# An antibody Fv against a molybdopterin synthase sulfur carrier subunit

The starting design is an antibody Fv that sits on its target with all three heavy-chain loops, helped by two light-chain loops. The target is the molybdopterin synthase sulfur carrier subunit from Tissierellia, or possibly one domain of it. Every structure and binding outcome here comes from computation, with nothing measured in a laboratory.

Target sequence: MKVEVRYFATLRSKGIKKETIELPNEMQVSELLEKLNIKDEDVAILLVNGIITTSDTIIQDKDTISLFPPVGGG

Starting design: VH: EVQLVESGGGLVQPGGSLRLSCAASGFPIIYYSMHWVRQAPGKGLEWVASIKVDFLKKSYADSVKGRFTISADTSKNTAYLQMNSLRAEDTAVYYCARRDEGGLSYWGQGTLVTVSS VL: DIQMTQSPSSLSASVGDRVTITCRASQSISDDLAWYQQKPGKAPKLLIYSASTLQSGVPSRFSGSRSGTDFTLTISSLQPEDFATYYCQQDYTYPKTFGQGTKVEIK

Backbone model:
Amino acid sequence: MKVEVRYFATLRSKGIKKETIELPNEMQVSELLEKLNIKDEDVAILLVNGIITTSDTIIQDKDTISLFPPVGGG
Amino acid sequence: EVQLVESGGGLVQPGGSLRLSCAASGFPIIYYSMHWVRQAPGKGLEWVASIKVDFLKKSYADSVKGRFTISADTSKNTAYLQMNSLRAEDTAVYYCARRDEGGLSYWGQGTLVTVSS
Amino acid sequence: DIQMTQSPSSLSASVGDRVTITCRASQSISDDLAWYQQKPGKAPKLLIYSASTLQSGVPSRFSGSRSGTDFTLTISSLQPEDFATYYCQQDYTYPKTFGQGTKVEIK
Repeated sequence: MKVEVRYFATLRSKGIKKETIELPNEMQVSELLEKLNIKDEDVAILLVNGIITTSDTIIQDKDTISLFPPVGGG
Repeated sequence: EVQLVESGGGLVQPGGSLRLSCAASGFPIIYYSMHWVRQAPGKGLEWVASIKVDFLKKSYADSVKGRFTISADTSKNTAYLQMNSLRAEDTAVYYCARRDEGGLSYWGQGTLVTVSS
Repeated sequence: DIQMTQSPSSLSASVGDRVTITCRASQSISDDLAWYQQKPGKAPKLLIYSASTLQSGVPSRFSGSRSGTDFTLTISSLQPEDFATYYCQQDYTYPKTFGQGTKVEIK
């Protein structure tokens, strides 16, 4: 299955704003982020198809996952 | 403004229990990992536990595993540290902290826990 | 668990001195290292995160660098307010271990 991952702010450290990732099967968002070497603490807001969710959400074919880091300062 | 206020510290006998609270204001705790860090009198900093609510992730230092439980109540915007089977070596100031990018950017004032007979 | 070894444990310095504190990780932690300053009776204050990124509001005389698993905090010209204890912390993996601290004292 294929999913699109969108990176915002400092999560663009590789210079990538988005990428398509091929996955062998359905999995939780947390499992996808482990494969991408993205720490849970570096994600403040997690969107799947534009909807705020938690990392136990099951990713489906053609989903869009958007990742926003925790911003510093008040 | 961002504020963290710890409470629930005090004097307790060995084998006793305490629950610490970290009341957060100015931000929703669901967006950040919340950490407990302790410091024994005259000693260095020791990381104790953290919670990342939206990732269902709780983590503990080996020195407290099985005795301490971190939790959060997002409706009260408060994190908790339940401390059971307390020992003299648990005597410390306990700080609550919010992790931003790469570090613990906001800290509370700390609450003192003294474990003594 | 990742061990963080700070050196020296303490040092004495004068206002205006260049001060260097080191922290070694027991394994690779990428750039995931933070430095904190703590004054007596106060909570720690974040100085540097991601090895070399200066926290907002921290004076530019503070800097951080990495060489492999060795990390360095440098104060280019020590000021009276910089006499404190400094800690490193790895932010790479759980548990988020601290170094044992370095006390910077007035000479």

Antibody residues carry H: for the heavy chain or L: for the light chain, and target residues have no prefix. Numbering runs sequentially along each chain.

The target's E41 is surrounded by H:S33, H:H35, H:R99, L:Y94 and L:K96, while its K39 forms salt bridges with L:D32 and L:D91. CDR-H1 rests on A44, I45 and P70, CDR-H2 stretches from D40 to D56, and CDR-H3 reaches T10 and the glycine-rich tail. Each variant is built from the best design so far and compared with it.

## Around E41

H:S33 hydrogen-bonds to E41, H:R98 grazes V71 and G73, and L:Y94 hydrogen-bonds to D40 and E41. What happens with H:S33->T, H:R98->I and L:Y94->F together? Predicted affinity is lower, and the starting design stays. No reliable pose emerges, so contacts cannot tell us which substitution is responsible.

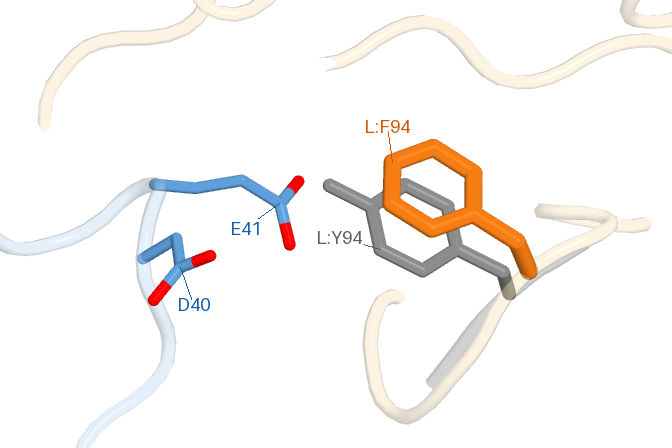
L:Y94->F beside the target's D40 and E41, with the old side chain gray, the new one orange and target residues blue. Throughout, dashed lines are the polar contacts of just the one model drawn; the text counts only contacts that most of the models share.

## CDR-H1 and CDR-H2

H:Y31 lies against A44 and I45, and H:K57 only brushes D40. How do H:Y31->F and H:K57->R fare? This variant is expected to be a stronger binder, and both substitutions are kept. H:F31 holds the same nonpolar patch, while H:R57 forms a salt bridge with D40. Arginine's longer reach may explain the gain, though the pair is not separated here.

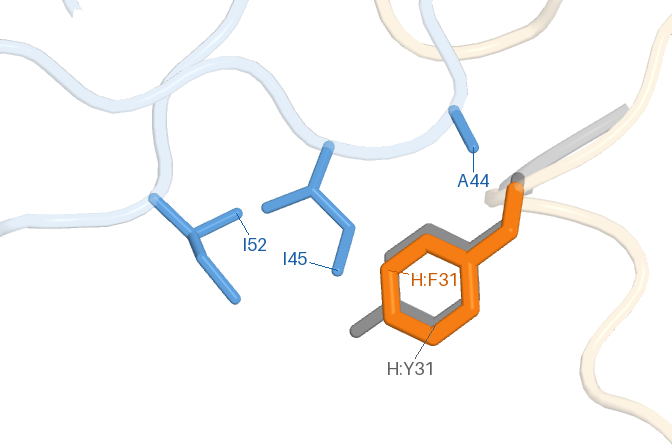
H:Y31->F with the target's A44, I45 and I52.

H:D54 meets S55 through a backbone-to-backbone hydrogen bond. Does H:D54->N, which preserves the shape but drops the charge, matter? Predicted affinity is much higher, and the substitution is carried forward. H:N54 keeps that bond and adds one to the backbone of A44. An amide can donate a hydrogen bond where a carboxylate cannot, and shedding negative charge probably also suits this acidic surface.

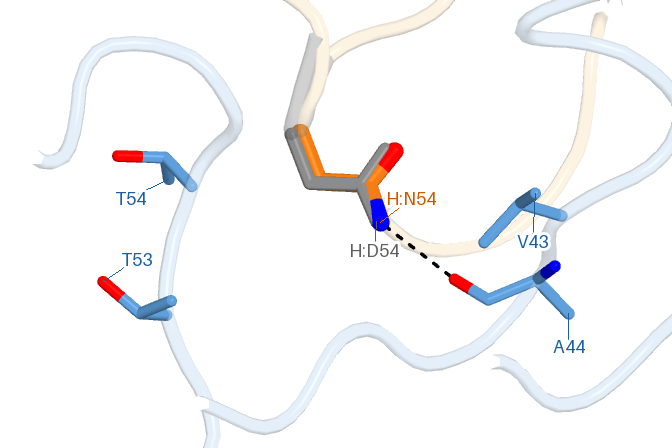
H:D54->N near the target's V43, A44, T53 and T54.

With H:N54 bonded to A44 and S55, and L:Y94 to E41, what do H:N54->S and L:Y94->F do? Together they are predicted to be harmful and are dropped. H:S54 retains only the backbone bond to S55, and L:F94 touches E41 without a hydrogen bond. Serine may be too short to reach A44, although the light-chain substitution clouds that reading.

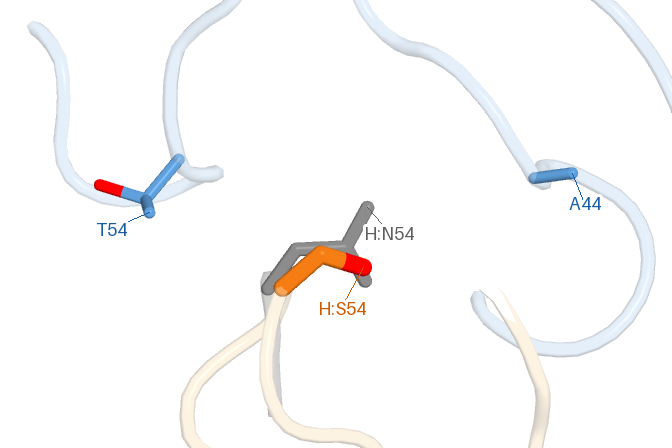
H:N54->S near the target's A44 and T54.

H:L56 leans on D56, and H:R57 pairs with D40. What if the arginine shifts along the loop, through H:L56->R and H:R57->K? The result is expected to be a weaker binder, so neither stays. H:R56 gains a salt bridge to D56, but H:K57 scarcely reaches D40. The new ion pair apparently does not make up for the lost one.

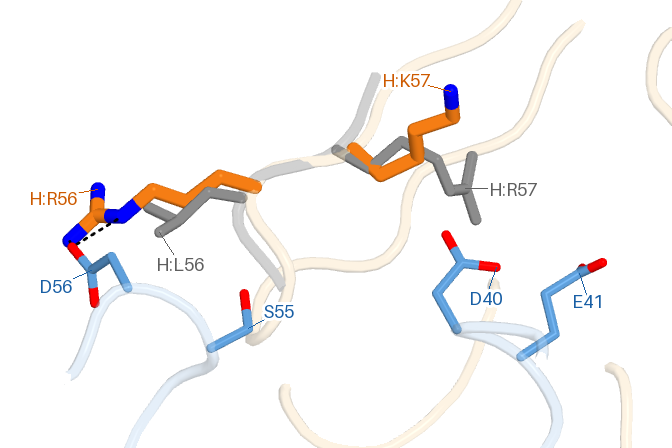
H:L56->R and H:R57->K with the target's D40, E41, S55 and D56.

## The loops facing D40, D56 and P70

H:L56 contacts D56, H:E101 hydrogen-bonds to T10 and rests on P70, and L:Y94 bonds to E41. Where do H:L56->P, H:E101->I and L:Y94->M lead? Predicted affinity is lower, and the variant is set aside. H:I101 lies against D42 and P70, but H:P56 and L:M94 hardly touch the target. H:F55 also leaves L33 and V43, perhaps because proline reshapes its loop.

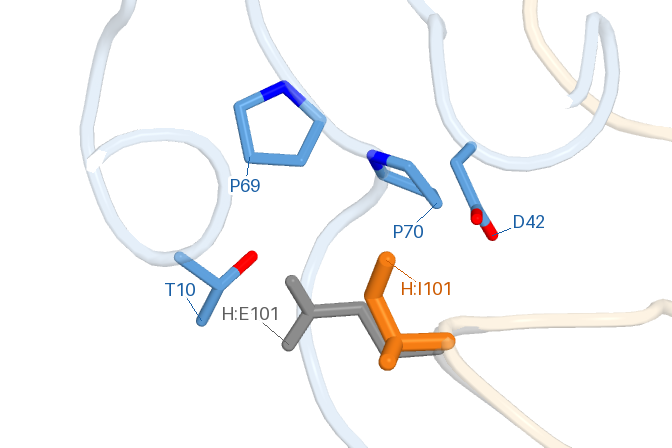
H:E101->I with the target's T10, D42, P69 and P70.

H:K52 lies along D40 and hydrogen-bonds to the backbone of V43. What is the effect of H:K52->F alone? It is predicted to be very harmful and is not kept. The complex no longer settles into a dependable pose. A plausible reason is that a bulky ring cannot replace a flexible, charged hydrogen-bond donor here.

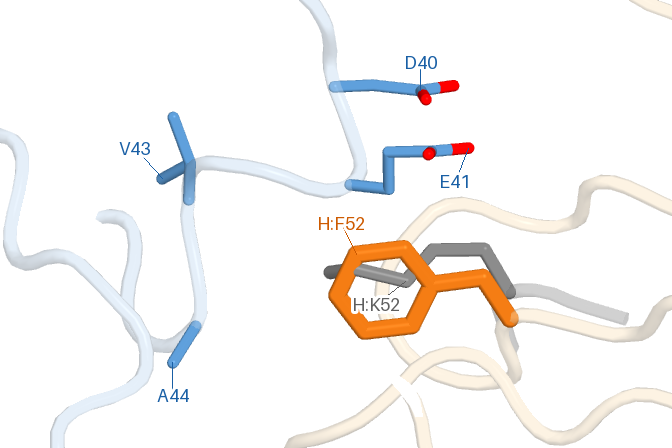
H:K52->F among the target's D40, E41, V43 and A44.

Return to H:L56 on D56, H:E101 on T10 and P70, and L:Y94 on E41. What about H:L56->F, H:E101->V and L:Y94->F? Predicted affinity is higher, and all three enter the best design so far. H:F56 covers T54 as well as D56. H:V101 and L:F94 stay against their partners without the hydrogen bonds, and H:R57 gains a salt bridge to E41. Broader packing may help, but no single substitution can be credited.

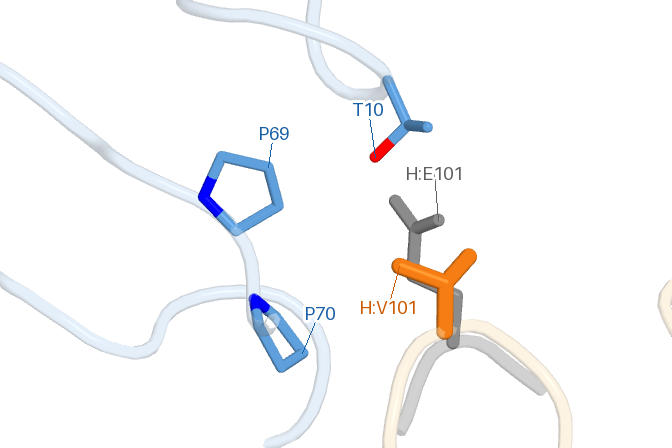
H:E101->V with the target's T10, P69 and P70.

H:Y32 rests on P70, H:S33 hydrogen-bonds to E41, and L:F94 lies against E41. How does the interface respond to H:Y32->I, H:S33->V and L:F94->N? This is expected to be a far weaker binder, and it is discarded. H:I32 has no lasting contact, H:V33 cannot hydrogen-bond through its side chain, and L:N94 only skims E41. H:H35 loses its bond to E41 too, suggesting that the glutamate's pocket has loosened.

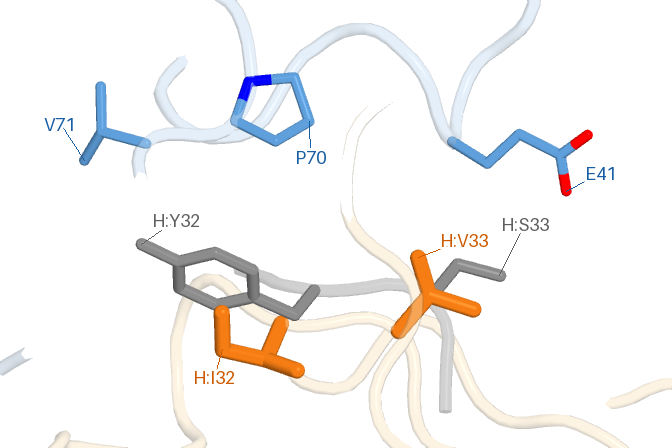
H:S33->V and H:Y32->I with the target's E41, P70 and V71.

## The nonpolar patches and their neighbors

H:F31 now covers A44, I45 and I52. H:F55 nestles among L33, D40, V43 and S55, and H:D100 touches V71. What follows from H:F31->M, H:F55->N and H:D100->Q? Predicted affinity is much lower, so none is retained. H:M31 keeps only I45, and H:Q100 makes glancing contacts. H:N55 hydrogen-bonds to D40 and S55 but abandons L33 and V43, and those polar bonds are probably poor compensation for the lost packing.

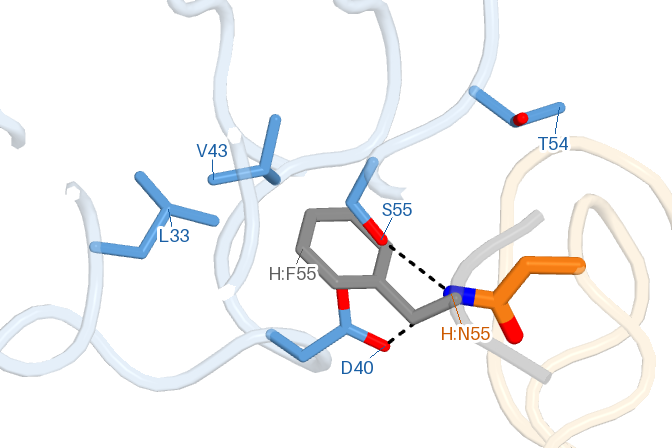
H:F55->N with the target's L33, D40, V43, T54 and S55.

H:F31 sits on its nonpolar patch, and H:V101 on T10 and P70. What if H:F31->Y and H:V101->E restore the starting residues? The pair is predicted to be harmless but offers no gain, and is not adopted. H:Y31 covers the same patch, and H:E101 recovers the hydrogen bond to T10. Both positions seem tolerant, unless opposing effects cancel.

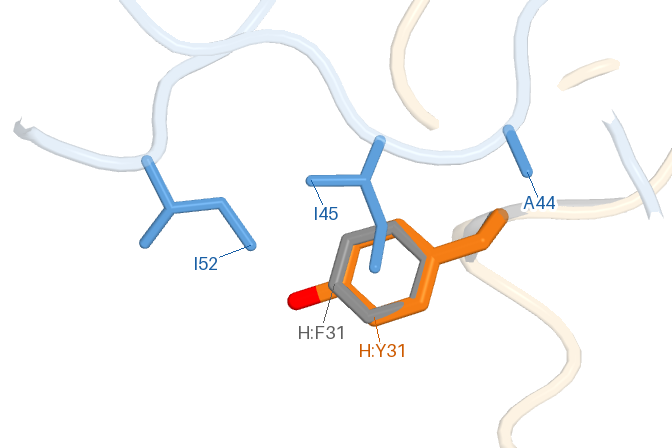
H:F31->Y with the target's A44, I45 and I52.

H:K52 now hydrogen-bonds to the backbones of D40 and V43. How does H:K52->L compare? The variant is expected to be a much weaker binder, and lysine stays. Leucine touches D40 and E41 but makes neither bond, and the links from H:N54 to A44 and from H:R57 to E41 vanish. Together with the phenylalanine result, this suggests that the lysine's charged tip anchors CDR-H2.

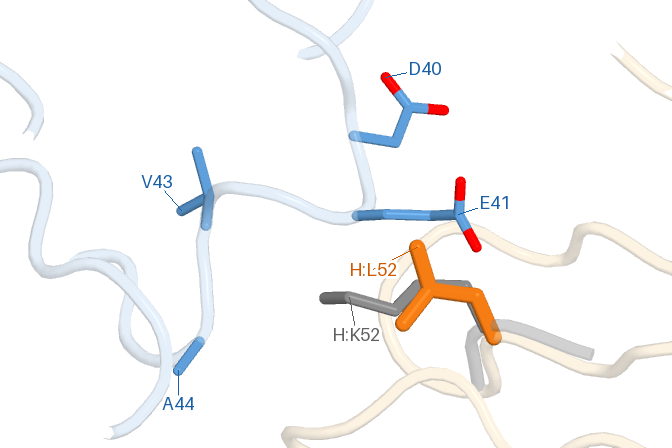
H:K52->L among the target's D40, E41, V43 and A44.

Does H:F31->L change anything, given that the ring spans A44, I45 and I52? Predicted affinity is about the same, and H:F31 remains. Leucine keeps A44 and I45 but misses I52, so neither an aromatic ring nor that contact appears essential.

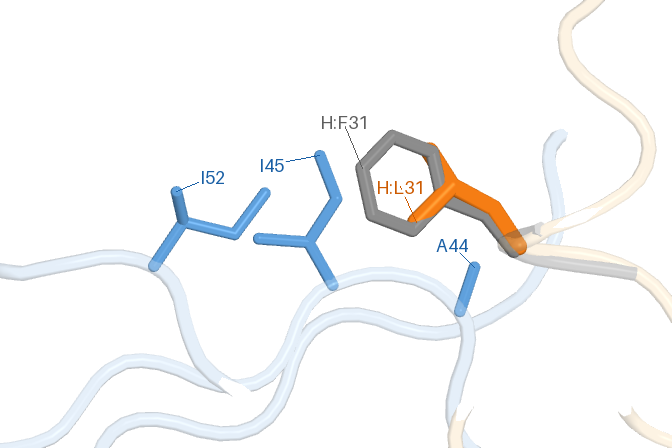
H:F31->L with the target's A44, I45 and I52.

## Charged and aromatic contacts across the site

H:F31 covers its patch, L:F94 touches E41, and L:K96 forms a salt bridge with E41. What comes of H:F31->Y, L:F94->Y and L:K96->Y? The combination is predicted to be harmful and is left behind. H:Y31 packs as before, and both light-chain tyrosines hydrogen-bond to E41. However, the lysine's salt bridge is gone, as are the bridge from L:D91 to K39 and the bond from H:R99 to the E41 backbone. Disruption of this charged network is the likeliest cause.

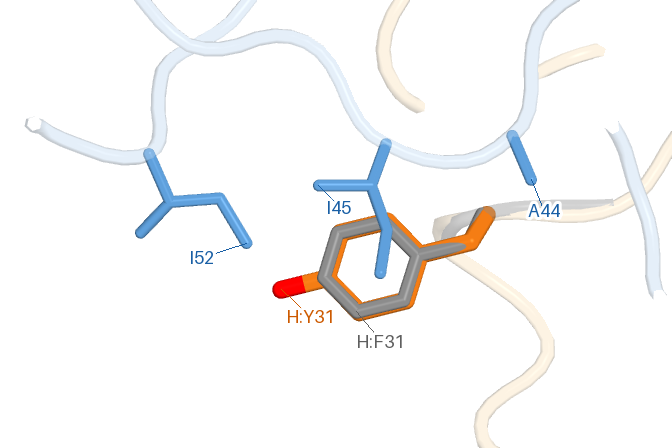
H:F31->Y, one of this variant's substitutions, with the target's A44, I45 and I52.

H:F56 lies across T54 and D56, and L:F94 flanks E41. How do H:F56->P and L:F94->M turn out? Predicted affinity is far lower, so both phenylalanines stay. The replacements make only faint contact, and H:K52 and H:R57 lose their bonds to D40's backbone and to E41, respectively. The rings may support these neighbors, but their separate roles are unresolved.

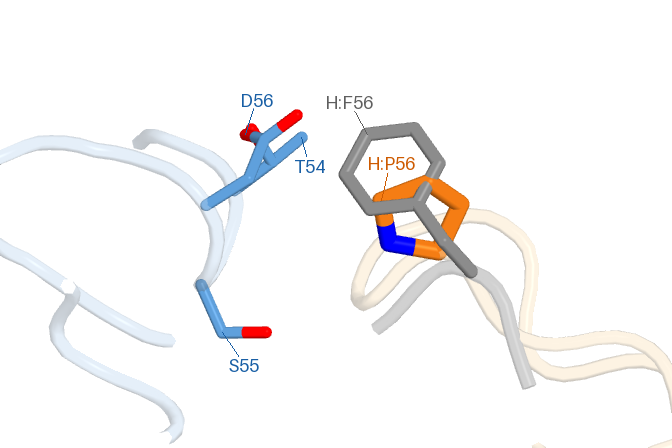
H:F56->P with the target's T54, S55 and D56.

H:F55 reaches L33 and V43, while H:R57 bridges to D40 and E41. What do H:F55->Y and H:R57->A bring? They are predicted to be very harmful together and are not taken up. H:A57 loses steady contact, and H:Y55 lies on D40, T54 and S55, away from L33 and V43. The missing salt bridges, a hydroxyl ill suited to a nonpolar pocket, or both could be responsible.

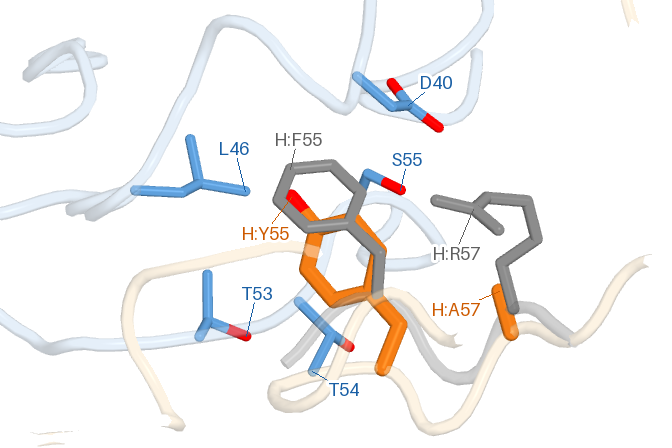
H:F55->Y and H:R57->A near the target's D40, L46, T53, T54 and S55, with the old binder laid onto the new pose.

H:F31 still contacts A44, I45 and I52. What does H:F31->Y do by itself? Predicted affinity is essentially unchanged, and the best design so far stands. Tyrosine covers the same residues. This suggests that the earlier gain from H:Y31->F with H:K57->R came mainly from the arginine.

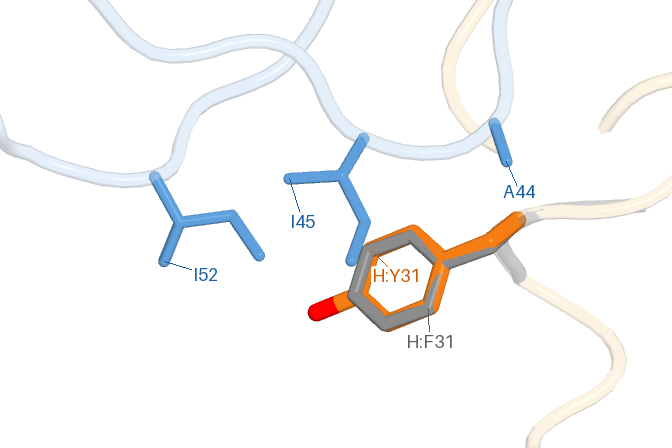
H:F31->Y alone, with the target's A44, I45 and I52.

H:F55 fills the space by L33 and V43, and H:R99 forms salt bridges with E41 and D42. How do H:F55->V and H:R99->W fare? The variant is expected to be a far weaker binder and is dropped. H:V55 falls short of L33 and V43, and H:W99 touches E41 without pairing with its charge. H:S33 and H:H35 also lose their bonds to E41, so damage at either site could explain the result.

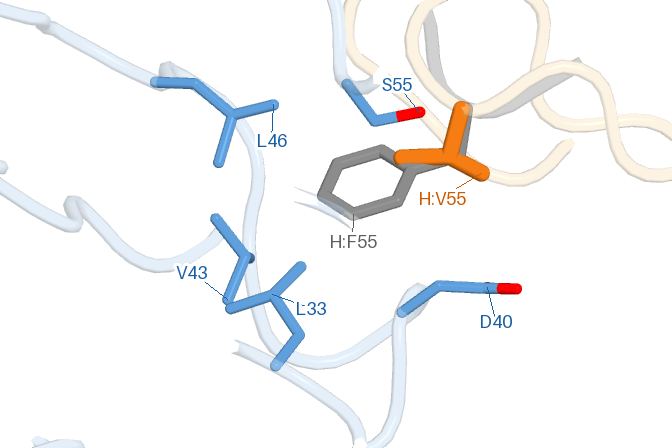
H:F55->V with the target's L33, D40, V43, L46 and S55.

## What this target wants from a binder

The best design overall carries H:Y31->F, H:D54->N, H:L56->F, H:K57->R, H:E101->V and L:Y94->F. Its modelled interface is confident, and its predicted affinity is much higher than that of the starting design.

Final design: VH: EVQLVESGGGLVQPGGSLRLSCAASGFPIIFYSMHWVRQAPGKGLEWVASIKVNFFRKSYADSVKGRFTISADTSKNTAYLQMNSLRAEDTAVYYCARRDVGGLSYWGQGTLVTVSS VL: DIQMTQSPSSLSASVGDRVTITCRASQSISDDLAWYQQKPGKAPKLLIYSASTLQSGVPSRFSGSRSGTDFTLTISSLQPEDFATYYCQQDYTFPKTFGQGTKVEIK

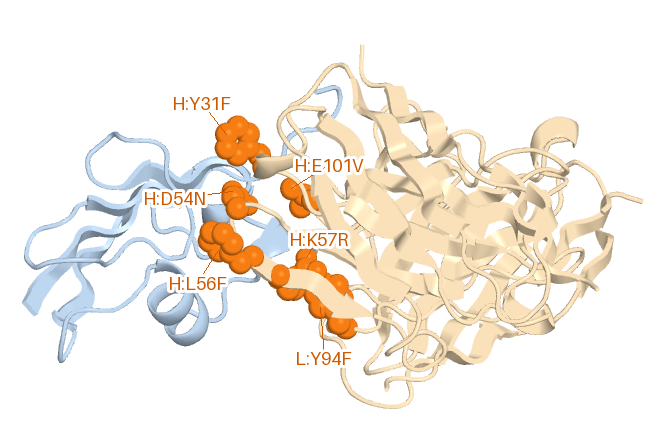
The whole final complex, with the target pale blue, the binder pale orange and side chains that differ from the start shown as orange spheres.

The predictions favor positive charges and hydrogen-bond donors around the acidic run of D40, E41 and D42. H:K52, H:R57, H:R99 and L:K96 supply the charges, and H:S33 and H:H35 add hydrogen bonds to E41. L:D32 and L:D91 complement the neighboring K39. The clearest evidence from single substitutions supports lysine at H:52 and asparagine at H:54, both bonded to the target's backbone.

Around this polar core, the predictions favor phenylalanine at H:55 against L33 and V43, and rings at H:32, H:56 and L:94, though that evidence comes from combined substitutions. H:31 accepts phenylalanine, tyrosine or leucine, and H:101 appears to accept valine or glutamate.

The predictions argue against a nonpolar residue at H:52 or aspartate at H:54. Less directly, they also disfavor proline at H:56, smaller or more polar residues at H:55, and removing the positive charges that surround E41.